The site on this XRE family transcriptional regulator posed a problem of mixed chemistry. Its helices placed aliphatic and aromatic side chains among lysines and glutamates, so a binder had to cover nonpolar surface without leaving nearby charges unpaired.

Target sequence: MNSKKLTAEELTEKQEKVKAWLHILDKIYGVKMNVFSKAIGIHNQNLHNFRKGKRGLTEEKTILLEKVIVLKYGRLLMLEDREYESISK

Starting nanobody: QVQLQESGGGLVQAGGSLRLSCAVSGIIASEYGMYWYRQAPGKQRELVAIILRGGKISYADSAKGRFTISRDNTKNTVYLQMDNLKPEDTAVYYCNAMRGFTSYWGQGTQVTVSS

Both chains were numbered sequentially, without an antibody numbering scheme. All structures and effects came from comparing computed models of the interface, and none was measured.

Initially, the nanobody's CDR2 covered target His23, Ile24 and Ile28, CDR3 reached Lys17, Trp21 and Met78, and the framework met Glu16 and Lys52. This design was the first reference, a role that passed to any mutant that improved on it.

The CDR2 mutant R53Y, S58M, Y59W had weaker predicted binding. Binder Arg53 had hydrogen-bonded to the backbone of target Asp81, and Ser58 to target His23, which Tyr59 only grazed. The mutant could not be placed reliably, and no single mutation could be blamed.

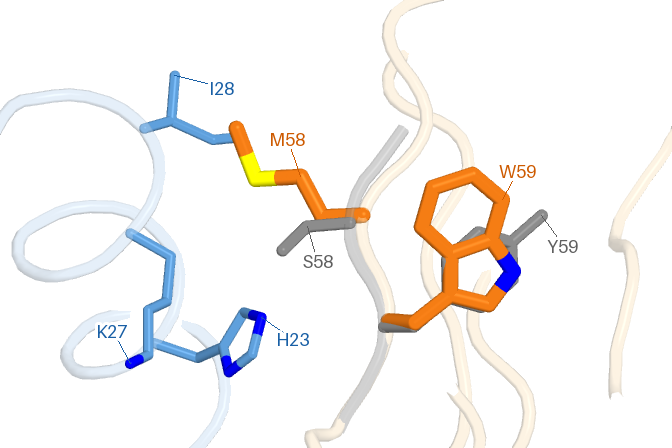
S58M and Y59W overlaid on the reference pose near target His23, Lys27 and Ile28, with old side chains gray, new ones orange and target residues blue. In every panel, a dashed line is a polar contact in that particular model; the text counts only contacts that most of the models share.

Combining G54N in CDR2 with R99Y and F101Y in CDR3 strengthened predicted binding. The pose shifted, and Asn54 hydrogen-bonded to target Tyr29 where glycine had made no steady contact. Position 99 moved from target Asp81 to Met78 and Glu80. Binder Phe101 had lain against target Trp21, Val70 and Met78, whereas Tyr101 met Lys17 and Glu83 and hydrogen-bonded to Glu66. The new polar groups may have suited this mixed surface, although credit could not be divided. All three mutations were kept.

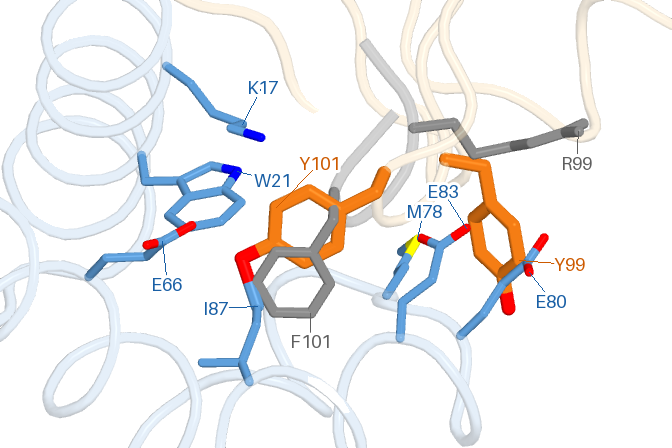
F101Y and R99Y with target Lys17, Trp21, Glu66, Met78, Glu80 and Glu83.

With M98E in CDR3, predicted binding became much stronger. Methionine had merely rested against target Lys17, while glutamate formed a salt bridge with it. Pairing that charge probably outweighed the contacts lost with target Met78 and Glu83. This mutant became the reference.

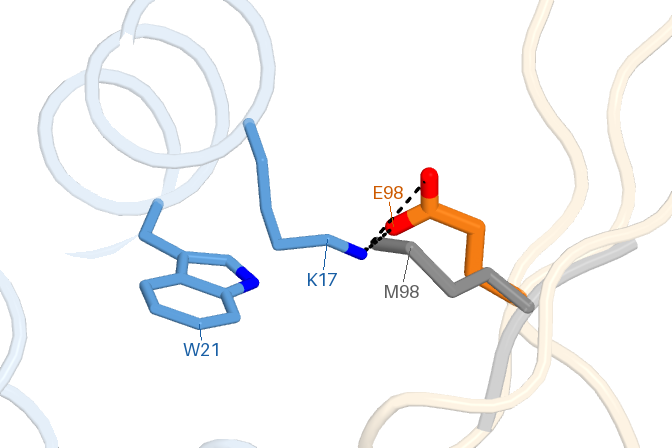
M98E beside target Lys17 and Trp21.

S58A in CDR2 gave stronger predicted binding and was retained. Alanine gave up the serine's hydrogen bond to target His23 but still touched target Ile28, and the backbone of binder Tyr59 now bonded to His23. The hydroxyl was apparently dispensable when the main chain could supply a partner.

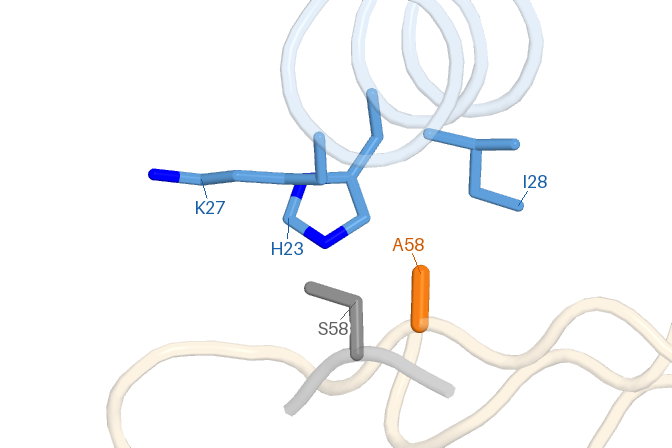
S58A with target His23, Lys27 and Ile28.

Predicted binding was far weaker for I28T in CDR1 together with I57T and A58V in CDR2. Binder Ile28 had made no steady contact and Ile57 hardly any, while Ala58 had sat against target Ile28. No dependable pose emerged. The branched valine may have crowded that spot, but it was not tested alone.

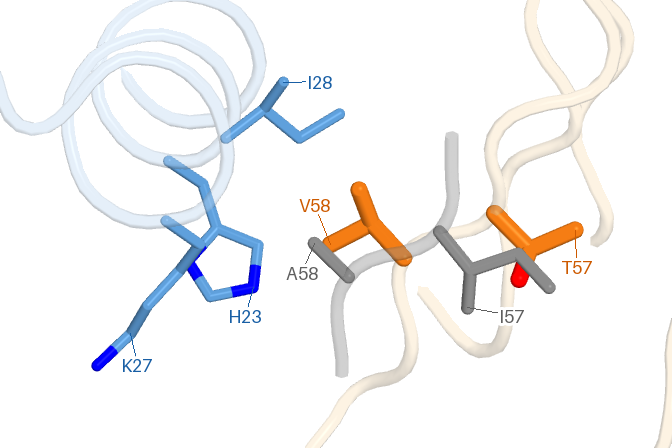
A58V and I57T near target His23, Lys27 and Ile28.

Y35L in CDR1, combined with I50Y and R53Y in CDR2, greatly weakened predicted binding. Binder Tyr35 and Ile50 had both covered target Ile24, whereas Arg53 then had no steady partner. Reshaping both sides of one hydrophobic contact may have spoiled the fit, though the uncertain complex could not confirm this.

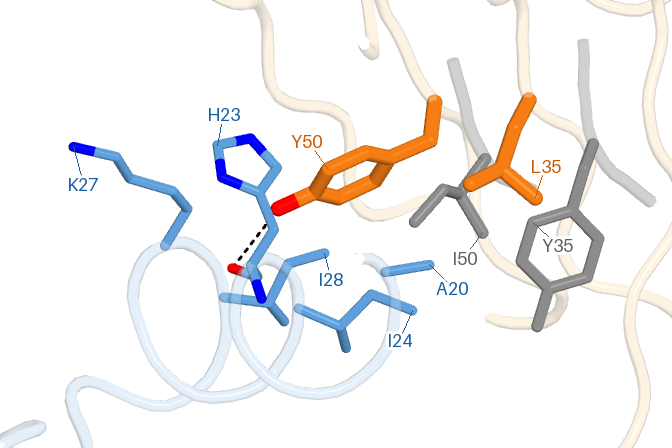
I50Y and Y35L facing target Ala20, His23, Ile24, Lys27 and Ile28.

The mutant carrying Y59M in CDR2 and Y99D and G100T in CDR3 showed much weaker predicted binding. Met59 preserved the backbone bond to target His23. Asp99 lost the tyrosine's light touch on target Met78, which Thr100, like glycine, only brushed. Binder Tyr101 also lost target Trp21 and Glu66, suggesting that CDR3 had been disturbed.

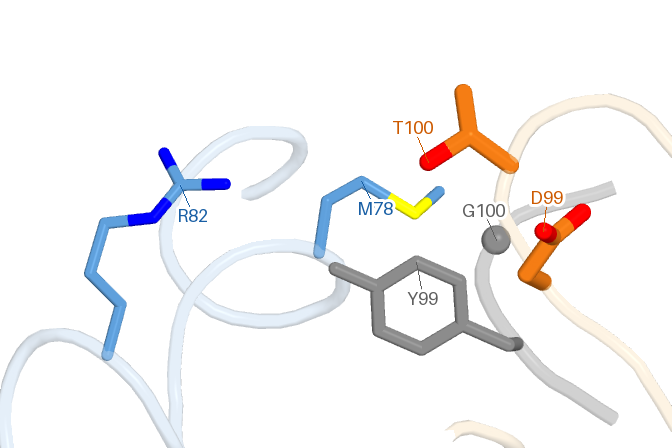
G100T and Y99D near target Met78 and Arg82.

K56F alone made predicted binding far weaker. This CDR2 lysine had lain against target Ile28, presumably through its methylene groups. Phenylalanine yielded no credible pose, so a rigid ring seemed a poor substitute for a flexible, charged chain, even beside a nonpolar partner.

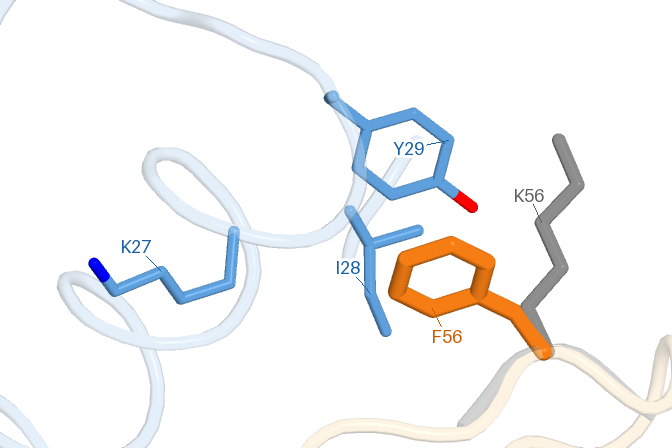
K56F overlaid on the reference pose beside target Lys27, Ile28 and Tyr29.

Also in CDR2, L52W left predicted binding much weaker. Leucine had contacted target Ile24, Ile28 and Tyr29 together. The indole was probably too large for that space, and the mutant's position on the target was unresolved.

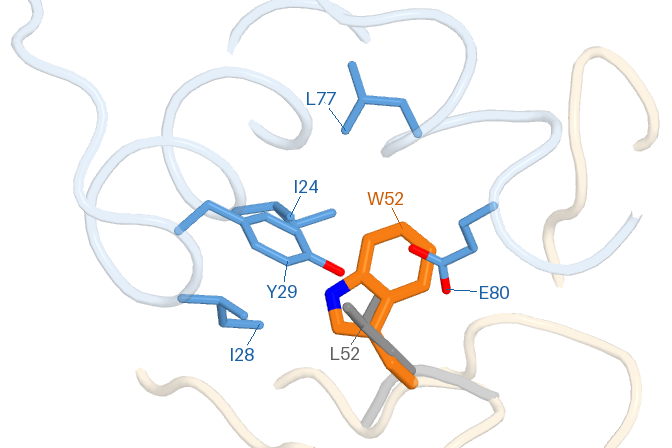
L52W overlaid on the reference pose among target Ile24, Ile28, Tyr29, Leu77 and Glu80.

Far weaker predicted binding followed from M34L, K56Y and Y101L, one in each CDR. Binder Met34 had lacked steady contacts, Lys56 had touched target Ile28, and Tyr101 had engaged target Lys17, Trp21 and Glu66. Without a trustworthy pose, their separate effects remained unclear.

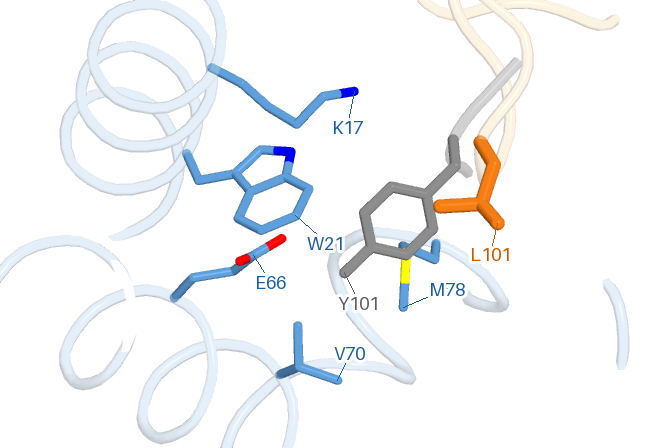
Y101L overlaid on the reference pose with target Lys17, Trp21, Glu66, Val70 and Met78.

On its own, Y101L weakened predicted binding. Leucine lost the ring's packing on target Lys17 and Trp21 and the hydrogen bond to Glu66. A new backbone bond to target Glu83 apparently did not compensate in this reference.

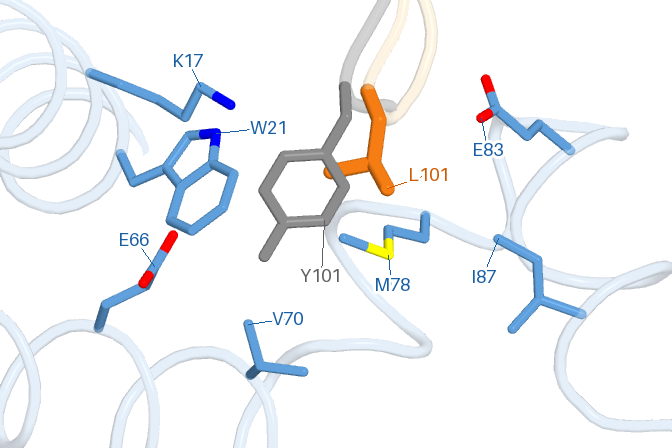
Y101L near target Lys17, Trp21, Glu66 and Glu83.

When K56Y was isolated, predicted binding was far weaker. The lysine's contact with target Ile28 again gave way to an indeterminate pose, so adding a hydroxyl did not rescue the ring. This mutation could by itself have accounted for the decline of the triple mutant containing it.

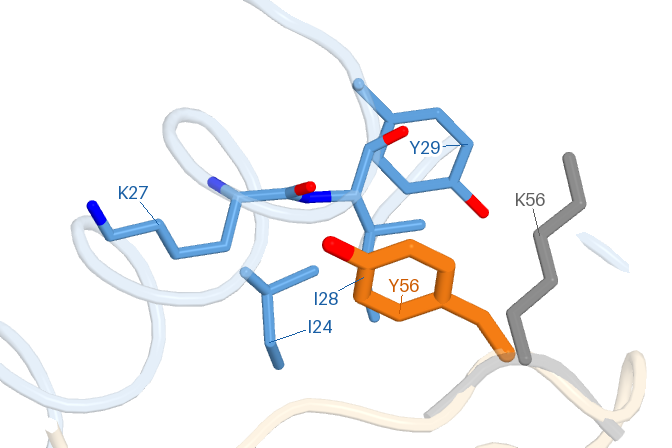
K56Y overlaid on the reference pose near target Ile24, Lys27, Ile28 and Tyr29.

L52A produced much weaker predicted binding. A methyl group could hardly span target Ile24, Ile28 and Tyr29 as leucine had, and no reliable complex was obtained. Taken with the tryptophan result, this suggested a need for a hydrophobic side chain of intermediate size.

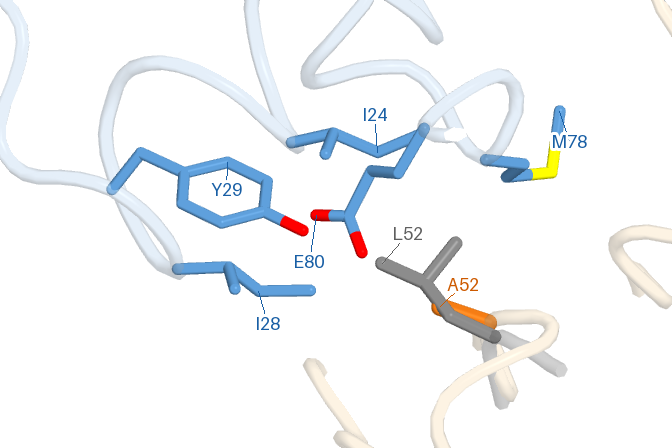
L52A with target Ile24, Ile28, Tyr29, Met78 and Glu80.

Predicted binding grew stronger with I28P and G33S in CDR1 plus S103Q in CDR3. Binder Pro28 stayed clear of the target and Ser33 just reached target Met78. Gln103 packed against and hydrogen-bonded to target Lys17, which serine had not engaged. That was a plausible, though unisolated, source of the gain. Elsewhere, binder Tyr35 and Leu47 gained contact with target Ala20, while Tyr101 left target Trp21 and Glu66. All three mutations entered the reference.

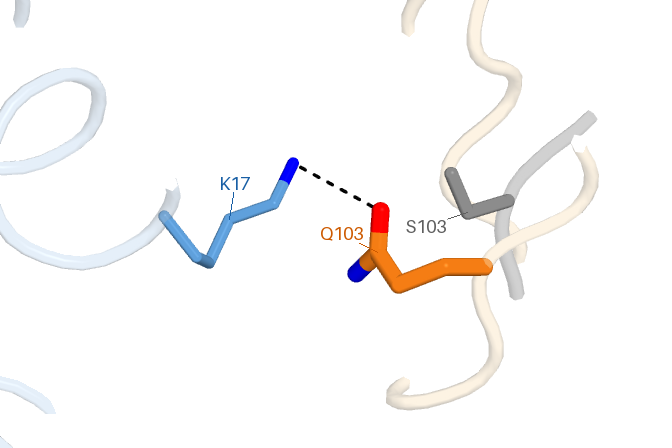
S103Q beside target Lys17.

S33N left predicted binding essentially unchanged and was not adopted. Asparagine replaced the serine's faint contact with target Met78 by a hydrogen bond to the Leu77 backbone, perhaps gaining only as much as it cost to shed water.

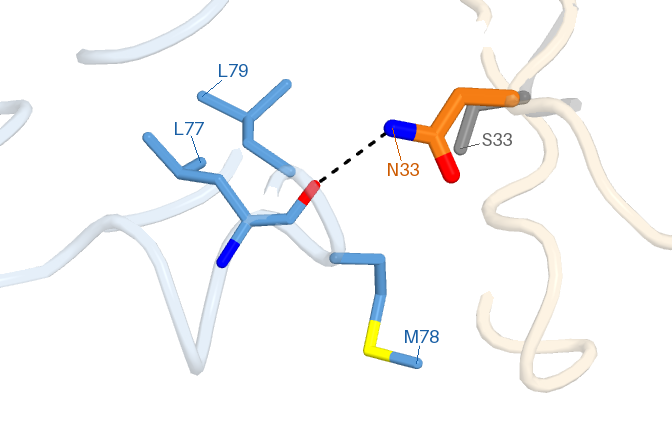
S33N near target Leu77, Met78 and Leu79.

Repeated in the new reference, Y101L made little difference to predicted binding. Tyr101 now lay on target Val70 and Leu79, without its Glu66 bond. Leucine kept the Leu79 contact and added a main-chain hydrogen bond to it, while binder Thr102 gained a hydrogen bond and Arg53 lost its backbone partners. The tyrosine, which was retained, seemed to matter less in these nonpolar surroundings.

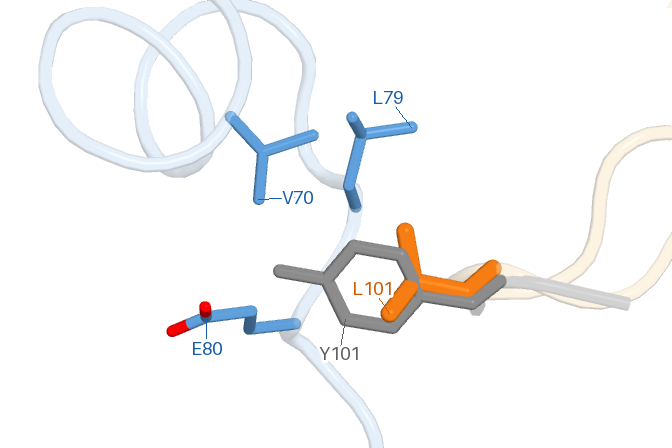
Y101L with target Val70, Leu79 and Glu80.

Predicted binding was about the same after S30M in CDR1. Neither serine nor methionine touched the target steadily, and the loss of binder Arg53's bond to the target Glu80 backbone had no evident cost. The mutation was not kept.

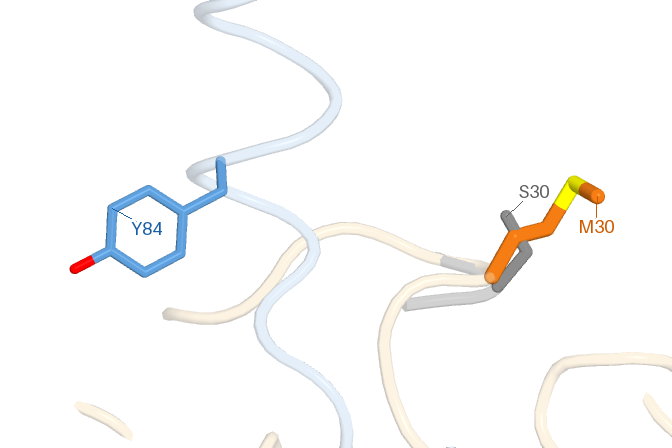
S30M with target Tyr84.

The best design carried I28P, G33S, G54N, S58A, M98E, R99Y, F101Y and S103Q. Its interface was modelled with confidence, and its predicted binding was far stronger than that of the starting nanobody.

Final sequence: QVQLQESGGGLVQAGGSLRLSCAVSGIPASEYSMYWYRQAPGKQRELVAIILRNGKIAYADSAKGRFTISRDNTKNTVYLQMDNLKPEDTAVYYCNAEYGYTQYWGQGTQVTVSS

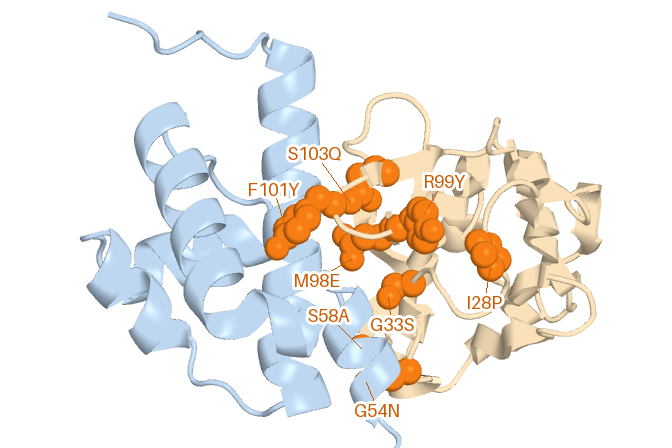
The whole final complex, with the target pale blue, the binder pale orange and side chains that differ from the start shown as orange spheres.

Overall, the predictions favored a closely fitted cover over target Ile24, Ile28 and Tyr29. In the binder this meant a medium-sized aliphatic leucine at 52, a flexible lysine at 56 and a small alanine at 58, supported by Tyr35 and Ile50. They also favored polar partners for target Lys17, above all the carboxylate of binder Glu98, with Asn96 and Gln103 alongside. Around this core, the binder's Tyr59 backbone held target His23, Arg53 bonded to the target Met78 and Glu80 backbone, and framework Arg45 and Asp61 paired with target Glu16 and Lys52. Binder position 101 preferred tyrosine while it reached target Glu66, but accepted leucine against Leu79. The changes most clearly disfavored in the models were aromatic rings at binder position 56 and a much larger or much smaller side chain at 52.